Mutating a minibinder against an Erwinia Hcp protein

The starting design is a helical minibinder of 64 residues, and the modelling cannot say with confidence how it sits on its target, an Hcp family type VI secretion system effector from Erwinia. Every structure here, and every gain, loss or tie, comes from computation rather than measurement.

Target sequence: MSEVNHLFMQVDGIKGSCSDKDYKEWIVIENFSIQSMNESNIESASGQMKGSNPYFSPISISKGIDATSTSFFTSVPKGTNIKKIVFVHTEVINEKRSESMRITIENCVICSHNIDVGNTGRTGSESLVFAYGTIKYETNMAKSDGKIGKQGPVGWDRVANTSL

Starting design: SDEAEEEAAIERLMAEFRRLTGGRLPDLDPVMEAVIRFYLDLTKDEAVVLRQVRIYAAWFLRQQ

Predicted structure:
Amino acid sequence: MSEVNHLFMQVDGIKGSCSDKDYKEWIVIENFSIQSMNESNIESASGQMKGSNPYFSPISISKGIDATSTSFFTSVPKGTNIKKIVFVHTEVINEKRSESMRITIENCVICSHNIDVGNTGRTGSESLVFAYGTIKYETNMAKSDGKIGKQGPVGWDRVANTSL
Amino acid sequence: SDEAEEEAAIERLMAEFRRLTGGRLPDLDPVMEAVIRFYLDLTKDEAVVLRQVRIYAAWFLRQQ
């Protein structure tokens, strides 16, 4: 059974312990989620409808407790600004590793850090929630002919409320 | 002072978060205060930050 990791996070200023040759010193994470939504603007007067403004939720991740946990533990209460965080998911397509997802956020803060440890012999887990100023999203996907089709990058600036 | 103005804005925005969530998520107050300070510092615009407060309130309620 292979123990290969596929989901990684790189945080400016915090070195992880990942030993994967393509992601050395990144942080291995277990889960990643984000939601994109539109918020409708409806005036109380009956005649006006405006298209919704796009927005993106905070990003949440989970990971095993590791050497980076103490850095995150002390960063949350102070609202430490992080210049850039990158999230990557990889897969094997036609026997070649490719990045199925790459998300970059900038001007970030860690707004939540939860630690969960049970009375077991296994390493505990933790979760983090990130707020950010800008986000960019790109992906590589296999096409029907077996070639990889790059999608993106596309991005959004939450300060300017405009596409990048 | 600028610090007094910022603290007043934070109090208004926190009050809105509590209103939106019906006071049901008090354990999140420190988290939301940090989020509010972050976006106020980044944007210098309370109306922009209010939009973020609404996004986060909706998101946190869904996590319950």
């Amino acid at each position: 059974m292979s123990e290969v990791n596929h989901l990684f996070m790189q945080v400016d200023g915090i070195k992880g312990s990942c030993s994967d040759k393509d992601y050395k010193e990144w942080i291995v994470i277990e889960n990643f989620s984000i939601q994109s939504m539109n918020e409708s603007n409806i005036e109380s007067a009956s005649g006006q409808m405006k298209g919704s403004n796009p927005y993106f939720s905070p990003i949440s991740i989970s990971k095993g407790i590791d050497a980076t946990s103490t850095s995150f533990f002390t960063s949350v209460p102070k609202g430490t600004n992080i210049k850039k965080i990158v999230f990557v998911h990889t897969e094997v397509i036609n026997e070649k590793r490719s990045e199925s997802m790459r998300i970059t956020i900038e001007n970030c803060v860690i707004c939540s850090h939860n630690i969960d440890v049970g009375n077991t012999g296994r390493t505990g887990s933790e979760s983090l929630v990130f707020a950010y100023g800008t986000i960019k999203y790109e992906t590589n996907m296999a096409k029907s002919d077996g070639k990889i089709g790059k999608q993106g990058p596309v991005g959004w600036d939450r300060v300017a409320n405009t596409s990048l | 002072s600028d610090e007094a103005e910022e603290e007043a804005a934070i109090e208004r925005l926190m009050a809105e978060f509590r209103r939106l969530t019906g006071g049901r998520l008090p354990d999140l107050d420190p988290v939301m205060e940090a989020v509010i300070r972050f976006y106020l510092d980044l944007t210098k615009d309370e109306a922009v930050v209010l939009r973020q407060v609404r996004i986060y309130a909706a998101w946190f309620l869904r996590q319950q």

Each variant is made from the best design so far, called the reference, and compared with it. All mutations are in the binder.

1. Which direction does the predicted affinity move with V to F at position 31? Nowhere; it stays about level. The mutation replaces a small branched side chain in the second helix with an aromatic ring, offering more nonpolar surface. Neither version settles on the target, so no contact can be assigned to either residue. The starting design remains the reference.

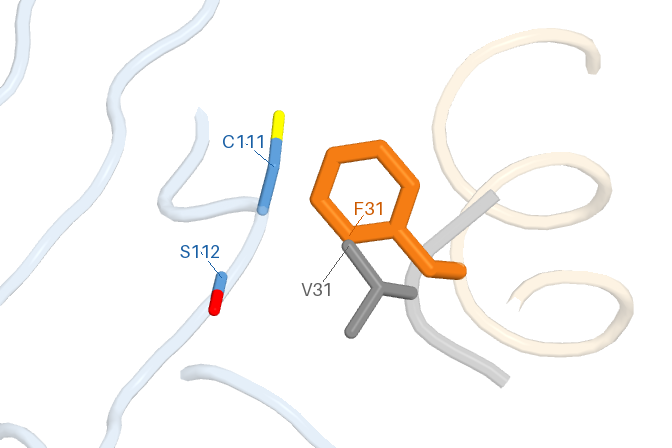
V to F at position 31 beside target C111 and S112, with the old side chain gray, the new one orange and target residues blue. Each close-up shows one of several predicted models, with close polar atoms joined by dashes; the text counts only contacts that most of the models share.

2. What happens to modelled binding if we go with I to E at position 55? It is roughly unchanged. A hydrophobic residue in the third helix becomes an acid, a considerable chemical change, but the binder's placement is uncertain before and after. The mutation is not kept.

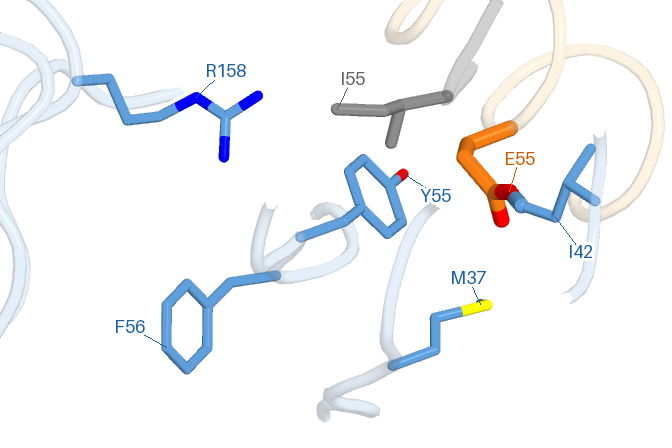
I to E at position 55, with target M37, I42, Y55, F56 and R158.

3. How would you characterise the effect of V to K at position 35 together with Y to R at position 39? Unfavourable: predicted binding suffers. These residues lie a turn apart in the second helix, so the pair puts positive charge on a largely nonpolar stripe. Losing that stripe may be the cost, though there are no dependable contacts to check and neither mutation can be blamed alone. Both are dropped.

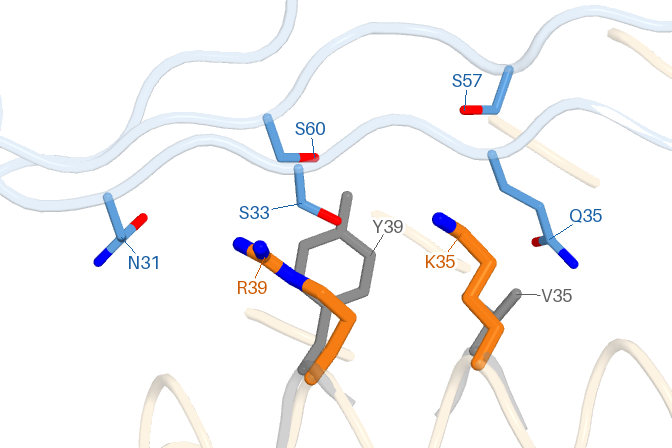
V to K at position 35 and Y to R at position 39, with the old binder overlaid on the new pose near target N31, S33, Q35, S57 and S60.

4. Which way does the computed affinity go with Y to L at position 56? It stays about where it was. This third-helix position loses its ring and hydroxyl while remaining hydrophobic. The binder still finds no definite site, and the reference stands.

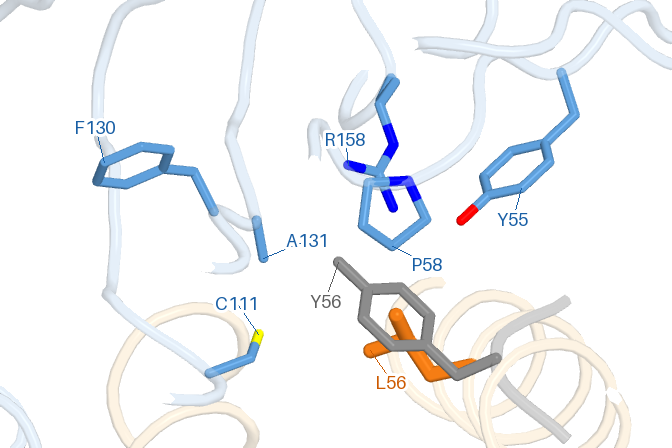
Y to L at position 56, with target Y55, P58, C111, F130, A131 and R158.

5. What happens if we combine V to D at position 31 with Y to M at position 39? Very little; predicted binding is much the same. The second helix gains an acid and trades an aromatic side chain for a flexible, nonpolar one. The pose stays unresolved, and the tie could hide either two small effects or two opposing ones. Neither mutation is retained.

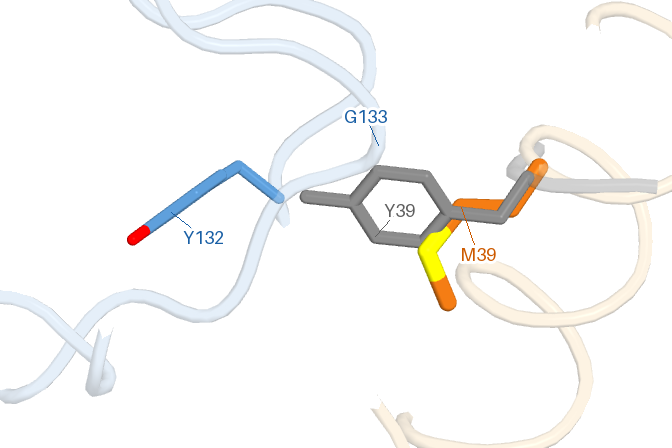
Y to M at position 39 near target Y132 and G133, with the old binder overlaid on the new pose.

6. What is the effect of F to G at position 38 along with R to L at position 54? It is unfavourable, with weaker binding predicted. The second helix loses a large ring and receives glycine, which tends to destabilise helices, while the third loses a positive charge. Either could matter, and with neither design reliably docked, contacts cannot separate them. The pair is discarded.

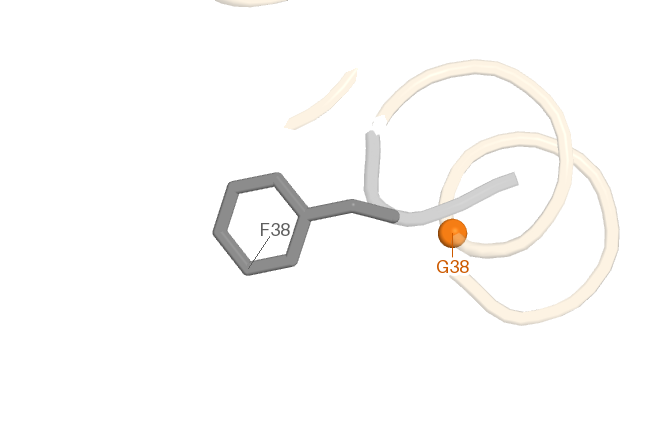
F to G at position 38, with the old binder overlaid on the new pose and no target residue near enough to draw.

7. Where does the predicted affinity move with R to M at position 54? It hardly moves. Methionine keeps a long side chain but removes the charge, and the binding site remains undecided. This hints that the glycine was the costlier mutation in variant 6, although M is not L and the inference is indirect. The reference keeps R54.

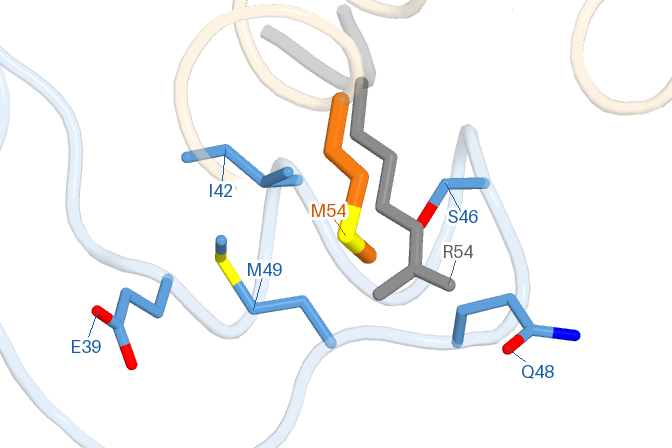
R to M at position 54, with target E39, I42, S46, Q48 and M49.

8. What becomes of modelled binding with V to E at position 31? It stays roughly the same. Here an acid enters this second-helix position without an accompanying mutation, and it makes no more difference than the aromatic ring did. No steady pose emerges, and the variant is set aside.

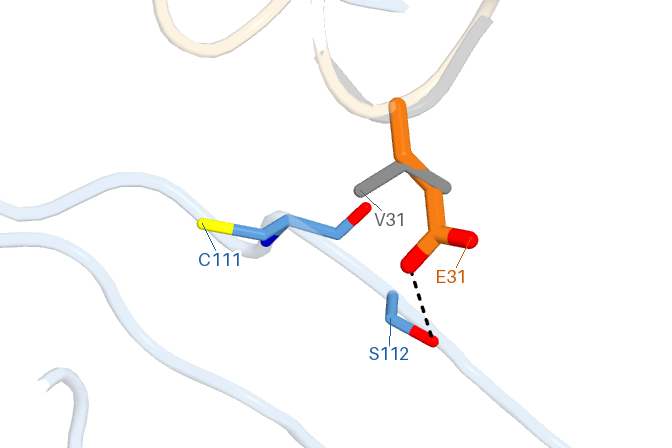
V to E at position 31, with target C111 and S112.

9. How would you describe the effect of V to L at position 31? Neutral: predicted binding is essentially unaltered. Leucine is slightly larger than valine and generally better suited to a helix, yet the binder's placement is no clearer. Aromatic, acidic and aliphatic replacements have now all tied here, so V31 stays.

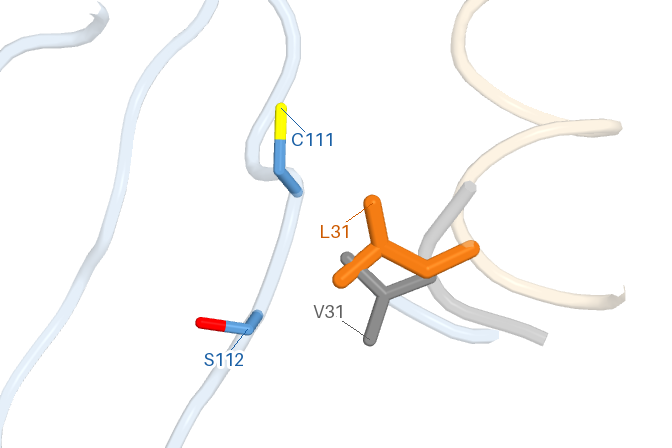
V to L at position 31, with target C111 and S112.

10. Which direction does the computed affinity take with I to K at position 55 plus Y to L at position 56? Downward. The leucine alone was neutral in variant 4, which points to the lysine or to the combination. Since an acid at position 55 was tolerated, positive charge is a likelier culprit than the simple loss of isoleucine, but there is no trustworthy pose to confirm this. Both third-helix mutations are dropped.

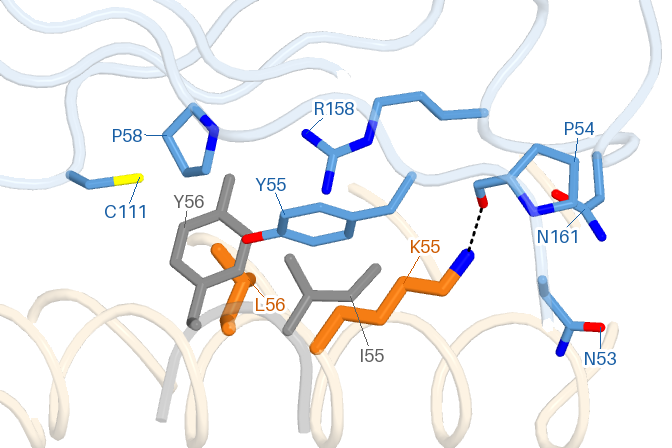
I to K at position 55 and Y to L at position 56, with target N53, P54, Y55, P58, C111, R158 and N161.

11. What happens to predicted binding if we choose Y to H at position 56? Nothing much. Histidine keeps a flat ring but is smaller and more polar than tyrosine. Like leucine at this position, it leaves the binder without a clear seat, and the reference is unchanged.

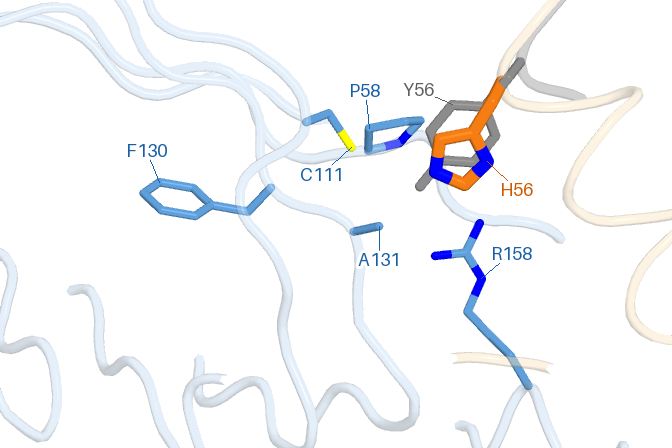
Y to H at position 56, with target P58, C111, F130, A131 and R158.

12. What effect does T to W at position 43 have? A neutral one, according to the prediction. A small polar residue near the end of the second helix becomes the largest aromatic. The added bulk does not anchor the binder in any one place, and the mutation is not adopted.

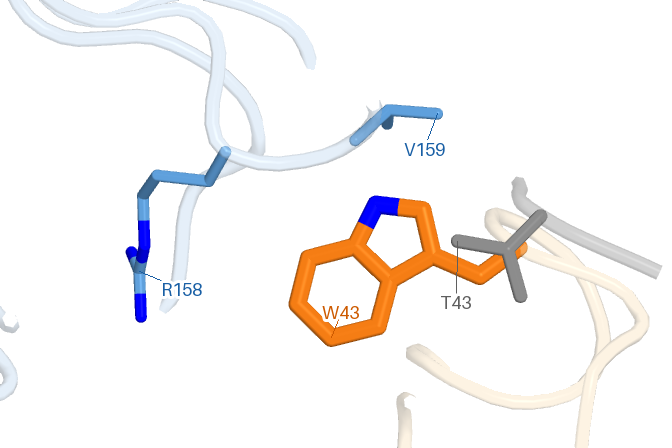
T to W at position 43, with target R158 and V159.

13. Which way does the modelled affinity shift with T to V at position 43? Neither way to speak of. Valine has nearly the shape of threonine, with a methyl in place of the hydroxyl. With the pose still in doubt, neither size nor polarity shows an effect at this position. T43 remains.

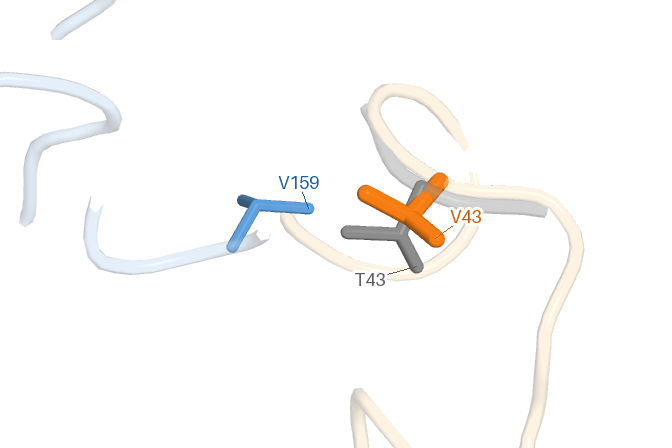
T to V at position 43, with target V159.

14. What happens if we go with V to Y at position 35? Predicted binding gets weaker. This single mutation places a bulky ring in the middle of the second helix, and neither design has reliable contacts to explain the loss. Variant 3 also fared worse with a longer residue here, so the position may have room only for something compact. The starting design is still the reference.

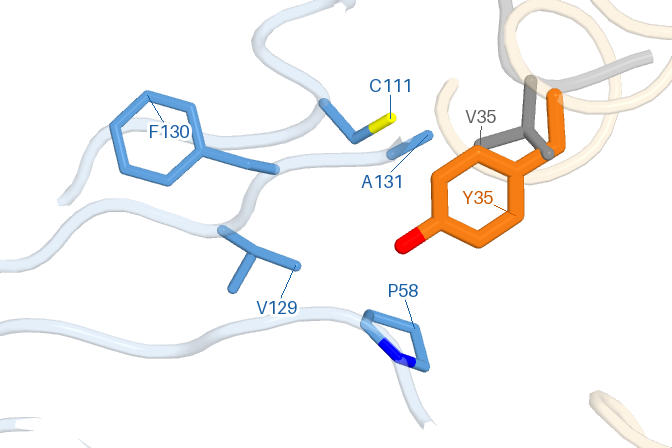
V to Y at position 35, with target P58, C111, V129, F130 and A131.

15. How would you characterise the effect of Q to E at position 52? Strongly favourable: predicted binding improves by a large margin. The reference has no settled position on the target, whereas this variant docks with confidence and its E52, in the third helix, forms a salt bridge with target R158. Glutamine and glutamate are almost the same size, so the new negative charge is the likely cause. Pairing it with the arginine may fix the binder in one orientation. This variant becomes the reference.

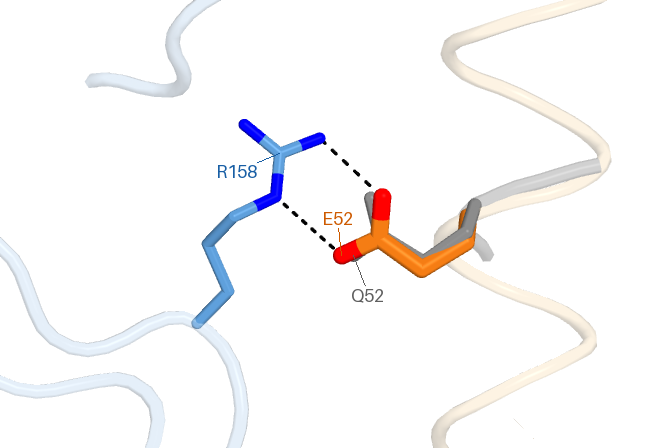
Q to E at position 52, with target R158.

16. Which direction does the predicted affinity move with E to A at position 16 and R to Q at position 62? Upward. Position 16, in the first helix, makes no lasting contact with the target as either residue. In the third helix, R62 only grazes target Q35, while Q62 forms a hydrogen bond with it, as amide side chains readily do with each other. Binder V48 also comes to rest against target V159. The hydrogen bond is a plausible source of the gain, but alanine may help by stabilising its helix, and neither mutation is tested alone. Both pass into the new reference.

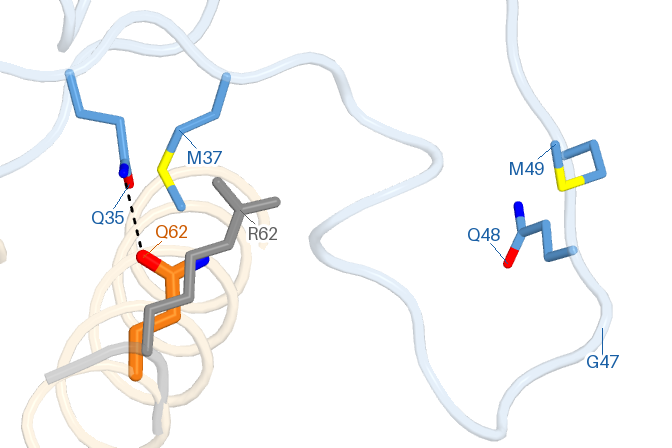
R to Q at position 62, with target Q35, M37, G47, Q48 and M49.

17. What happens to modelled binding with A to I at position 34? It improves. A34, in the second helix, has no consistent contact with the target, whereas I34 lies against target V109 and C111. The longer hydrophobic side chain probably covers a nonpolar stretch of strand that alanine cannot reach. Elsewhere, binder V31 gains a contact with target S112 and binder V48 loses its contact with target V159, suggesting a small shift in seating. I34 joins the reference.

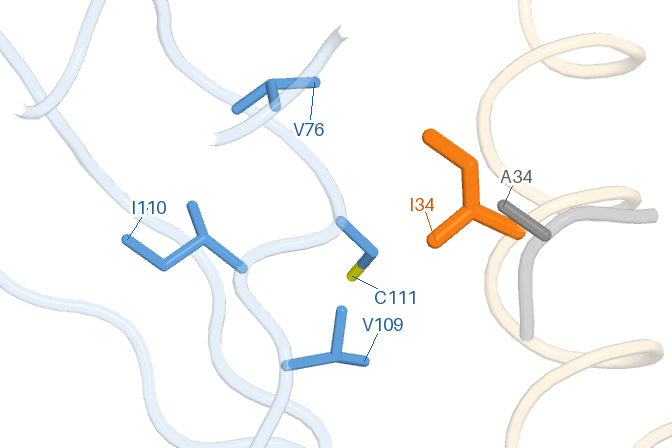
A to I at position 34, with target V76, V109, I110 and C111.

18. What is the effect of F to V at position 38? Very unfavourable: predicted binding falls sharply. In the reference, the F38 ring extends from the second helix across target N107, C108, V109, A131 and Y132. With valine there, the whole binder loses its defined pose. Valine is hydrophobic too, so the ring's size and flat shape appear to be what count, which also fits the loss in variant 6, where glycine took its place. F38 is retained.

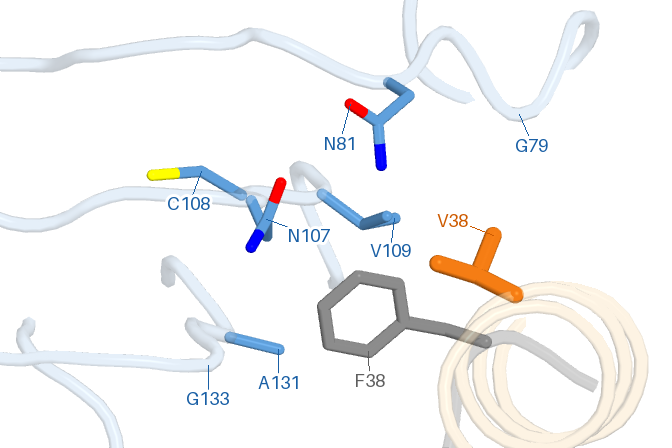
F to V at position 38, with target G79, N81, N107, C108, V109, A131 and G133.

19. Where does the computed affinity go with Y to H at position 56, this time in the current reference? It holds about steady. Tyrosine and histidine both lean against target P58, so either ring seems adequate for meeting the proline. Binder I34 picks up a contact with target V76, without a clear benefit. The reference keeps Y56.

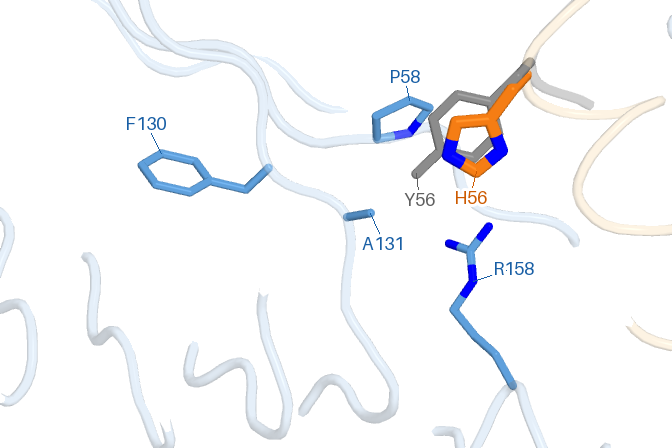
Y to H at position 56, with target P58, F130, A131 and R158.

The best design overall is variant 17, which carries E to A at position 16, A to I at position 34, Q to E at position 52 and R to Q at position 62. It has a confidently modelled interface and is predicted to bind far better than the starting design.

Final design: SDEAEEEAAIERLMAAFRRLTGGRLPDLDPVMEIVIRFYLDLTKDEAVVLREVRIYAAWFLQQQ

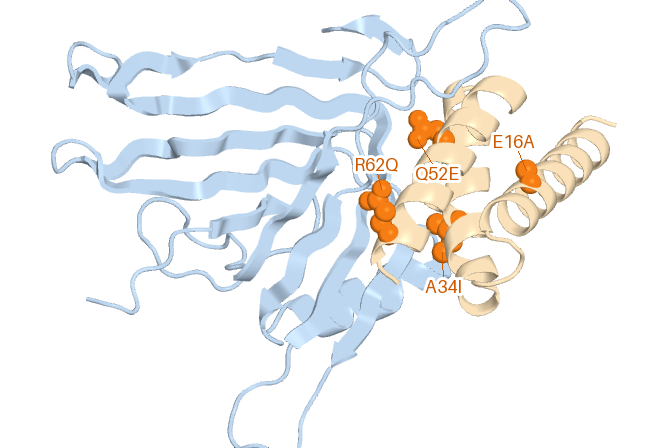
The whole final complex, with the target pale blue, the binder pale orange and the side chains that differ from the start as orange spheres.

What does this target want from a binder? The predictions favour a mostly hydrophobic face, built from the second and third helices, with a few well-placed polar partners. The strongest evidence is for an acid at position 52 to pair with target R158, and a large aromatic ring at position 38 to cover the target patch around V109, A131 and Y132. They also favour a branched hydrophobic residue at position 34 against target V109 and C111, and a compact one at position 35, where valine meets target C111. Glutamine at position 62 suits target Q35, though its benefit is shown only together with A16.

Other contacts complete the modelled interface, with less evidence about what each requires. Binder Y39 rests on target A131 and Y132 and forms hydrogen bonds with the Y132 backbone and with target R158. Binder L42 and T43 meet target V159, and binder V31 meets target C111 and S112. From the third helix, R51 lies along target I42, Y55 and N161, I55 touches target Y55, and W59 covers target S57, P58, S60 and V129. Position 56 accepts either Y or H against target P58. The ties at positions 31, 43, 54 and 55 all come from designs without a settled pose, so they do not establish that those positions are free to vary in the final complex.

The predictions argue most clearly against shrinking F38 or returning position 52 to a neutral amide. More tentatively, they disfavour a bulky ring at position 35, positive charges at positions 35 and 39 together, and lysine at position 55 alongside leucine at position 56.